User: The target is a DUF3263 domain-containing protein from Rothia.

Target sequence: MSEEPAEGLLDDLETGIISIEKRRWKYPGAKEQAIRTELGLSPIAYYQRLNTMIDNPRIIAVEPALTRRLREHRDHA

Starting nanobody, numbered sequentially: QVQLQESGGGLVQPGGSLRLSCAASGFILGIYTMSWVRQAPGEGREWVSVINRDEGEAYYVDSVKGRFTIARDNVKNTLYLLMDSLKSDDTAVYYCAKIDPSSGGDLYIYWGQGTQVTVSS

A model of the two together, with the target as the first chain:
């Protein structure tokens, strides 16, 4: 049996995406601007990656509450 | 003291089935996020499945969807991985993992010793 911190389970892009999802945004478009400037992604590429991340067991293990909320938003009509 | 003991691995032909068990002691398994993680020789760790603490919502990596089932028995304090339709690509050491957020925000992972699964064509 061994114990380890979970530091480094996420790569830099995954960390950045999670950071953006955890922030409150003051203005319309501020989130899109952060996506472009901090991650270098188009909004389309960002949301495509986010969608795969919230179903990924590795990401779910690290962020169970965030991924659940995001799946709930995706699944509501 | 936290302990995780995997068992149930072995040699199986392609198309076969196995049930892995992870007996937990030192904590109540049902109140933690639990996962199965595998590692093939010369490769990194792959997170195969996770089961959350609440209603037992289960998630799987795409390569095992429809073939593997994670489950837990809170009376026996045991986590399971039911593996059907095994392929040679499933050959790996399978680890049971407890996911424990500590106070202060750091996330810790507790690992068992692993059980070998070999799918021989």
């Amino acid at each position: 049996m061994s114990e380890e911190p979970a530091e480094g389970l996420l790569d830099d892009l995954e960390t950045g995406i999670i950071s953006i999802e955890k922030r409150r945004w003051k203005y319309p478009g501020a989130k899109e601007q952060a996506i472009r400037t901090e991650l270098g992604l188009s909004p389309i590429a960002y949301y495509q990656r986010l969608n795969t991340m919230i179903d990924n067991p590795r990401i779910i293990a690290v962020e169970p509450a965030l991924t659940r909320r995001l799946r709930e938003h995706r699944d509501h009509a | 003291q936290v302990q995780l003991q995997e068992s149930g691995g072995g040699l199986v032909q392609p198309g076969g089935s196995l049930r892995l068990s992870c007996a937990a002691s030192g904590f109540i398994l049902g109140i933690y996020t639990m996962s199965w993680v595998r590692q093939a020789p010369g490769e990194g760790r792959e997170w195969v499945s996770v089961i959350n603490r609440d209603e037992g919502e289960a998630y799987y990596v795409d390569s095992v969807k429809g073939r593997f089932t994670i489950a837990r028995d809170n009376v026996k304090n045991t986590l399971y991985l039911l593996m059907d339709s095994l392929k040679s690509d499933d050959t790996a050491v399978y680890y049971c993992a407890k996911i424990d957020p500590s106070s202060g925000g750091d996330l810790y992972i507790y690992w068992g010793q692993g059980t070998q699964v070999t799918v021989s064509s």

Advisor: Every structure and binding outcome here comes from a computed interface, not a measurement.

User: The first mutant combines L107R and Y108K in the binder's CDR3. Leu107 contacts target Ala6 and Val62, with a backbone hydrogen bond to Ala6, while Tyr108 rests on target Glu3 and Pro5. What happens?

Advisor: Predicted binding is greatly improved, and this mutant becomes the incumbent, the design that further substitutions build on. Arg107 keeps leucine's contacts and adds a hydrogen bond to the target's Val62 backbone, while Lys108 only grazes the target. The new bond may help, as may positive charge near the target's acidic N-terminus, but neither substitution is tested alone.

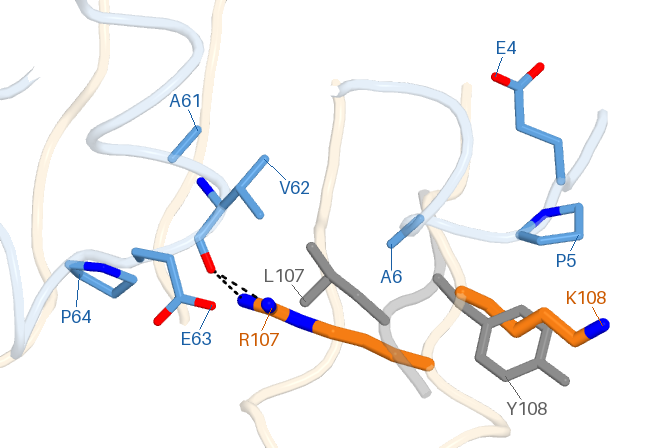
L107R and Y108K near target Glu4 to Ala6 and Ala61 to Pro64, with old side chains gray, new ones orange and target residues blue. In every panel, a dashed line is a polar contact in that particular model; the text goes by what most predictions agree on, which may be fewer bonds.

User: What about T33N in CDR1, where the binder's Thr33 brushes target Ala61 and Pro64?

Advisor: It underperforms in silico, so Thr33 stays. Asn33 sits more firmly against Pro64, a contact that does not explain the loss.

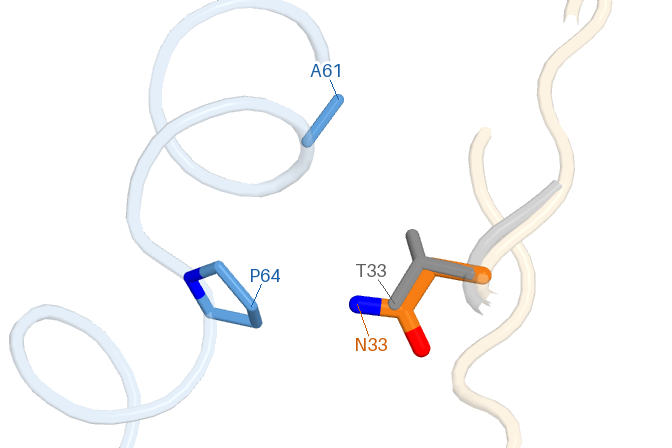
T33N beside target Ala61 and Pro64.

User: Next are E55T and I109R. Glu55 in CDR2 forms a salt bridge with target Arg68. Ile109 in CDR3 contacts target Glu4 and Leu9 and bonds to the Glu4 backbone.

Advisor: The pair is predicted to weaken binding greatly and is dropped. No reliable bound arrangement emerges. Placing a charge beside hydrophobic Leu9 and losing the salt bridge are both plausible causes.

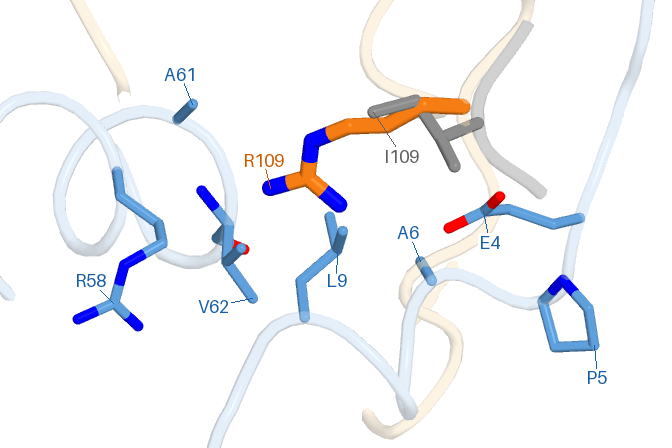
I109R laid onto the earlier design's pose, near target Glu4, Ala6, Leu9 and Arg58.

User: And I109V, at that same contact with target Glu4 and Leu9?

Advisor: The calculation favors it, and Val109 joins Arg107 and Lys108 in the incumbent. Valine keeps the backbone bond and both packing partners. The smaller branched side chain may fit more easily, though the contacts show no difference.

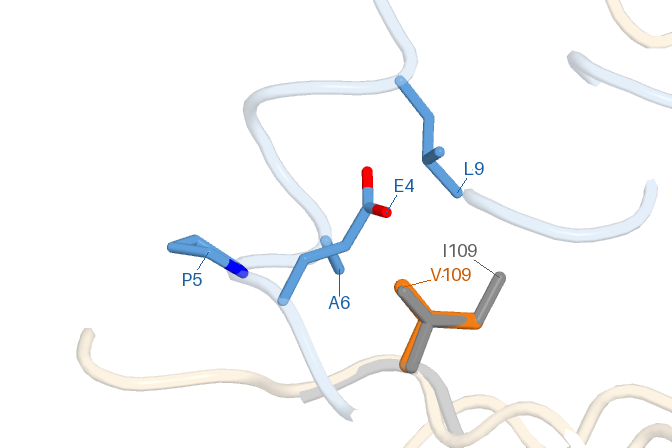
I109V beside target Glu4, Pro5, Ala6 and Leu9.

User: Tyr32 in CDR1 has no persistent contact with the target. What does Y32F do?

Advisor: Predicted binding is essentially unchanged, and the incumbent keeps Tyr32. Phe32 also stays off the target, so the hydroxyl probably matters little to the interface.

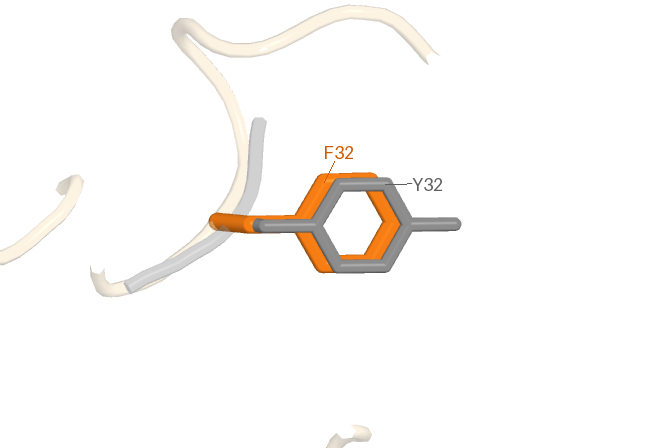
Y32F, with no target residue close enough to draw.

User: Suppose T33N comes with P101L. The binder's Thr33 lightly touches target Ala61 and Pro64, and Pro101 in CDR3 has no stable partner.

Advisor: This mutant is strongly disfavored by the calculation and is set aside. Asn33 still makes only glancing contact. Leu101 reaches target Val62 and Pro64, while binder Arg107 loses its packing against Ala6 and Val62. Leucine may displace the arginine, or losing proline may reshape the loop, but T33N could also be responsible.

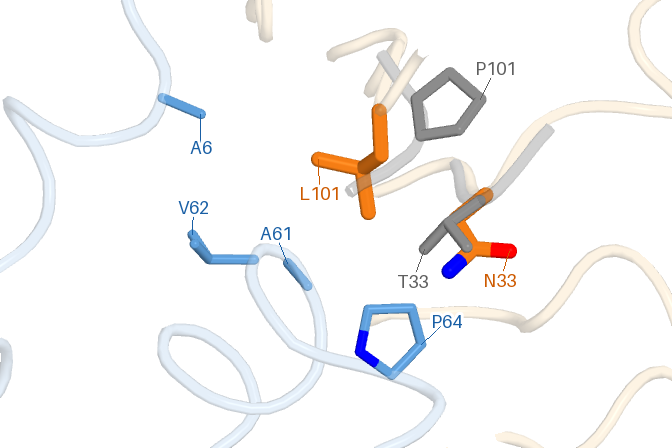
P101L and T33N near target Ala6, Ala61, Val62 and Pro64.

User: How does T33N alone fare now that the incumbent carries Val109? Thr33 still skims target Ala61 and Pro64.

Advisor: Predicted binding is sharply reduced, and threonine is retained. Asn33 again lies against Pro64, perhaps putting a polar amide on a surface that cannot satisfy it. The previous mutant's loss therefore need not come from P101L.

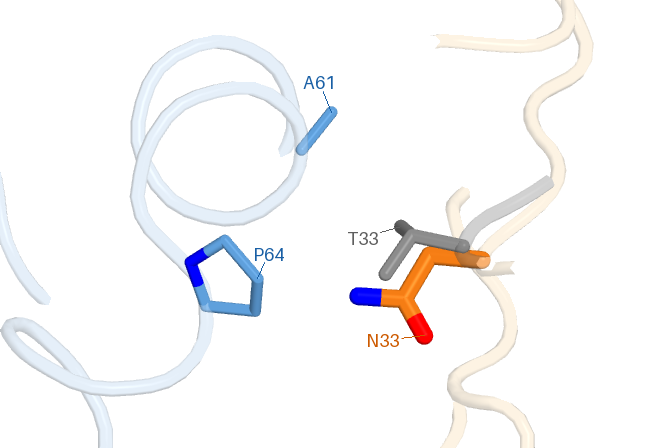
T33N next to target Ala61 and Pro64.

User: What about R107P? The binder's Arg107 lies against target Ala6 and Val62 and hydrogen-bonds to the backbone of each.

Advisor: It underperforms by a wide margin in silico, so Arg107 stays. Pro107 preserves the backbone bond to Ala6 but loses the packing and the bond to Val62. Binder Asp106 also ends up near the like-charged target Glu7. This suggests that the arginine side chain contributes, although proline's rigidity may add its own cost.

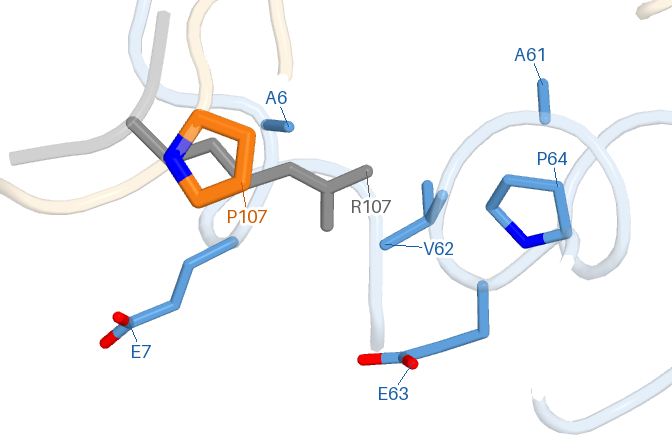
R107P near target Ala6, Glu7 and Val62.

User: Consider T33N with E55D. Binder Thr33 grazes target Ala61 and Pro64, while Glu55 lies along target Arg68 and forms a salt bridge with it.

Advisor: Together they are predicted to weaken binding, and neither is kept. Asn33 contacts Pro64, and the shorter Asp55 scarcely reaches Arg68. Losing the salt bridge looks costly, yet T33N alone fares worse than this pair, so the result does not show that E55D does harm.

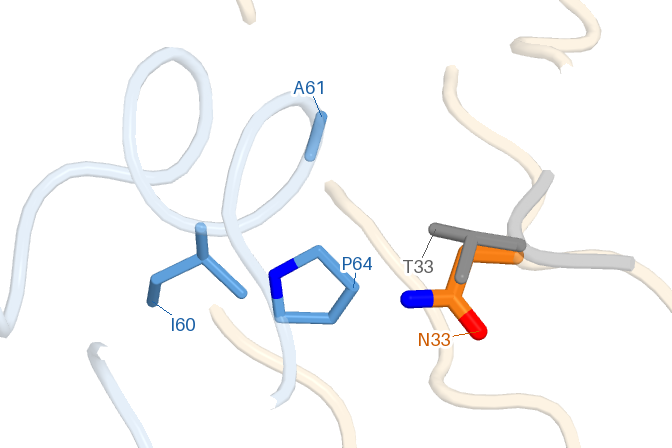
T33N near target Ile60, Ala61 and Pro64.

User: And T33W with Y59T? Thr33 has its light contact with target Ala61 and Pro64. Tyr59 in CDR2 rests against target Ile60 and Arg71 and hydrogen-bonds to that arginine.

Advisor: The calculation heavily disfavors the pair, leaving the incumbent in place. Trp33 contacts target Ile60 and Pro64, while Thr59 touches Pro57 and Ile60 but loses Arg71. Either the added bulk at 33 or the missing ring at 59 could account for it.

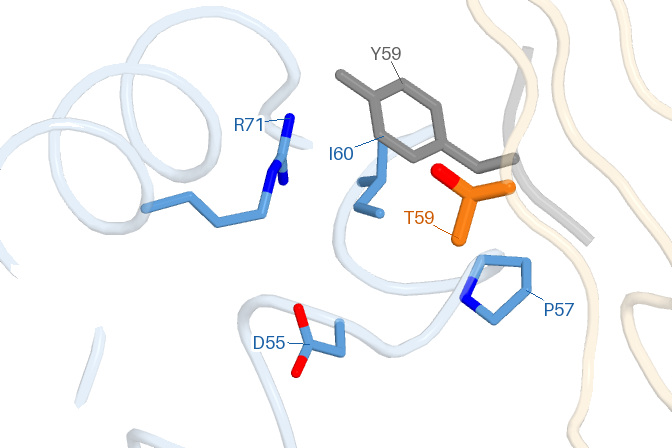
Y59T among target Asp55, Pro57, Ile60 and Arg71.

User: What does D54E do? Binder Asp54 pairs with target Arg68 in the starting design but has no lasting contact in the incumbent.

Advisor: The mutant performs about equally in silico, and Asp54 remains. Glu54 finds no steady partner either, so the extra length apparently offers nothing.

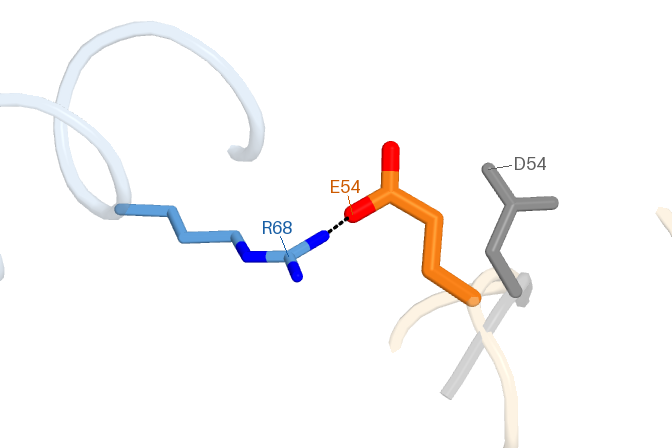
D54E with target Arg68.

User: Next come V50Y and R107K. Val50 in CDR2 sits on target Pro57, Ile60 and Ala61, and Arg107 holds target Ala6 and Val62.

Advisor: Predicted binding is greatly reduced, so both are discarded. The binder cannot be placed with confidence, leaving its contacts unknown. Tyrosine may be too large for valine's site, and lysine may not reproduce arginine's hydrogen bonding despite sharing its charge.

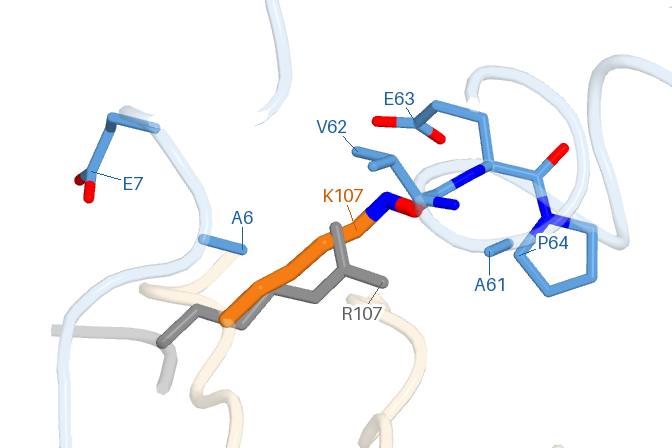
R107K near target Ala6, Glu7, Val62 and Glu63.

User: How about Y59F? The binder's Tyr59 contacts target Ile60 and Arg71, with a hydrogen bond to the latter.

Advisor: Predicted binding is about the same, and the incumbent keeps tyrosine. Phe59 retains both packing contacts without the hydrogen bond, while binder Glu57 gains a salt bridge to Arg71. The ring seems to matter more than the hydroxyl, though the new bridge may be compensating.

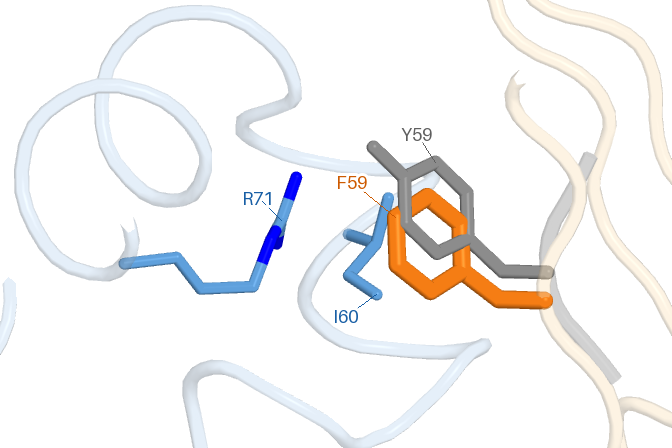
Y59F beside target Ile60 and Arg71.

User: What happens with V50I, where binder Val50 meets target Pro57, Ile60 and Ala61?

Advisor: It is predicted to weaken binding severely, so Val50 stays. Ile50 keeps Pro57 and Ala61 but loses Ile60. The fit against this helix is probably so close that even one extra carbon disturbs it.

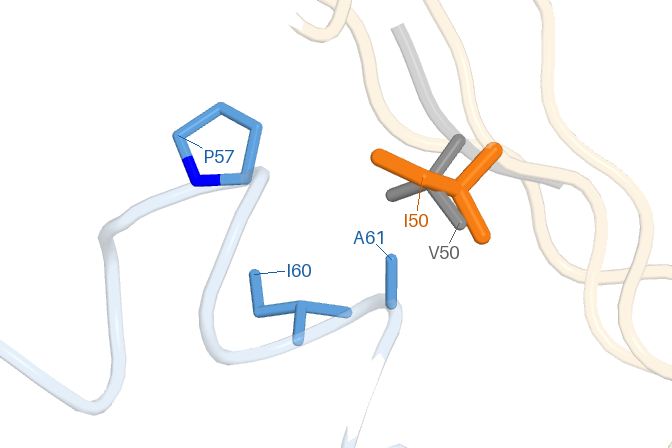
V50I against target Pro57, Ile60 and Ala61.

User: And V50Y with I99F? Val50 covers that same helical patch, and Ile99 in CDR3 touches target Ala61 and Val62.

Advisor: The mutant falls far below the incumbent in silico and is not carried forward. There is no dependable model of its complex. Two aromatic rings may crowd the helix, but their separate effects are unknown.

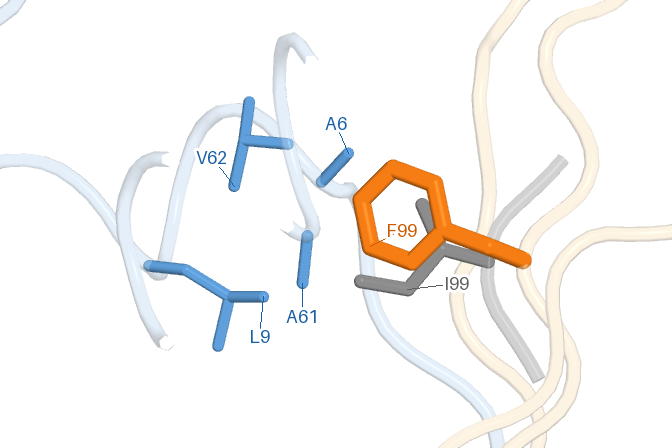
I99F near target Ala6, Leu9, Ala61 and Val62.

User: What about I99D with R107N? Binder Ile99 contacts target Ala61 and Val62, and Arg107 both touches and bonds to target Ala6 and Val62.

Advisor: The calculation strongly disfavors them, and the incumbent stands. Asp99 touches only Ala61, and Asn107 keeps only the backbone bond to Ala6. Both thus lose Val62, which may explain the result, along with the cost of a charge on a nonpolar patch.

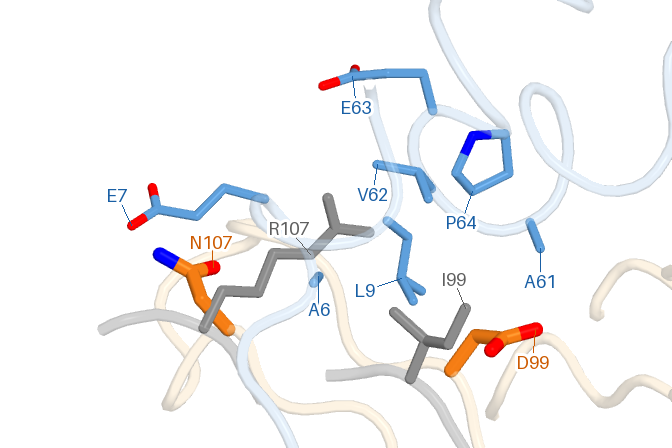
R107N and I99D near target Ala6, Leu9, Ala61 and Val62.

User: How do Y59E and R107Y fare? Binder Tyr59 engages target Ile60 and Arg71, while Arg107 engages target Ala6 and Val62.

Advisor: Predicted binding is much reduced, and neither is adopted. Glu59 keeps Ile60 but loses Arg71 and sits near the target's Asp55, where repulsion is likely. Tyr107 retains the Ala6 backbone bond and Val62 packing and gains a hydrogen bond to target Glu63, but gives up the Ala6 packing and Val62 bond. Either substitution could drive the loss.

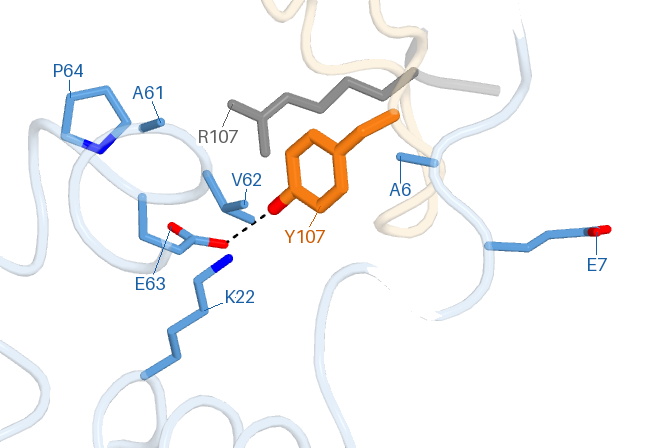
R107Y near target Ala6, Lys22, Val62 and Glu63.

User: Which design is best overall, and what does this target want from a binder?

Advisor: The best carries L107R, Y108K and I109V. It far outperforms the starting nanobody in silico, with moderate confidence in its predicted interface.

Final sequence: QVQLQESGGGLVQPGGSLRLSCAASGFILGIYTMSWVRQAPGEGREWVSVINRDEGEAYYVDSVKGRFTIARDNVKNTLYLLMDSLKSDDTAVYYCAKIDPSSGGDRKVYWGQGTQVTVSS

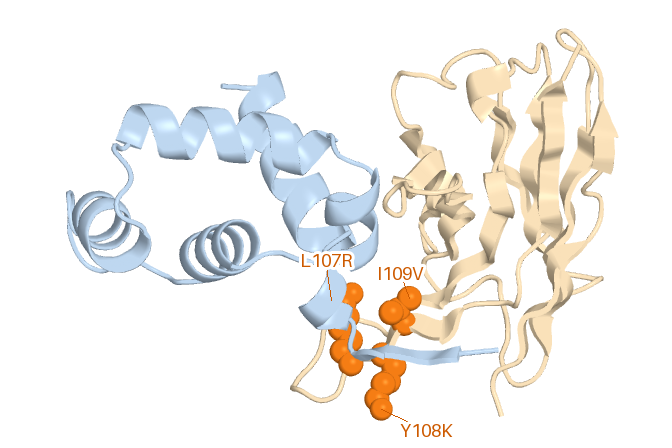
The whole final complex, with the target pale blue, the binder pale orange and the side chains changed by L107R, Y108K and I109V as orange spheres.

The predictions favor a binder that holds two regions. Along the target's N-terminal stretch, binder Arg107, Val109 and Trp111 make backbone hydrogen bonds to Ala6, Glu4 and Ser2, respectively, and binder Arg45 forms a salt bridge with Glu4. Position 109 does best with a small hydrophobic side chain. At 107, arginine also reaches the target's Val62 backbone, and every mutant replacing it is strongly disfavored, though only proline is tested alone.

On the target's helical face, binder Trp47, Val50 and Ile99 cover a largely nonpolar patch that includes Pro57, Ile60, Ala61 and Val62. The calculation prefers valine at 50 and accepts either tyrosine or phenylalanine at 59, against target Ile60 and Arg71. Ile99 and the salt bridge from binder Glu55 to target Arg68 are reasonable to keep, although neither is varied alone. Conservative substitutions at binder positions 32 and 54 make little difference.

The predictions argue against extra bulk at 50, asparagine in place of Thr33 and proline at 107. Less certainly, because the evidence comes from paired substitutions, they also discourage tryptophan at 33, a small or acidic residue at 59, an aromatic ring at 99, and charge at 99 or 109.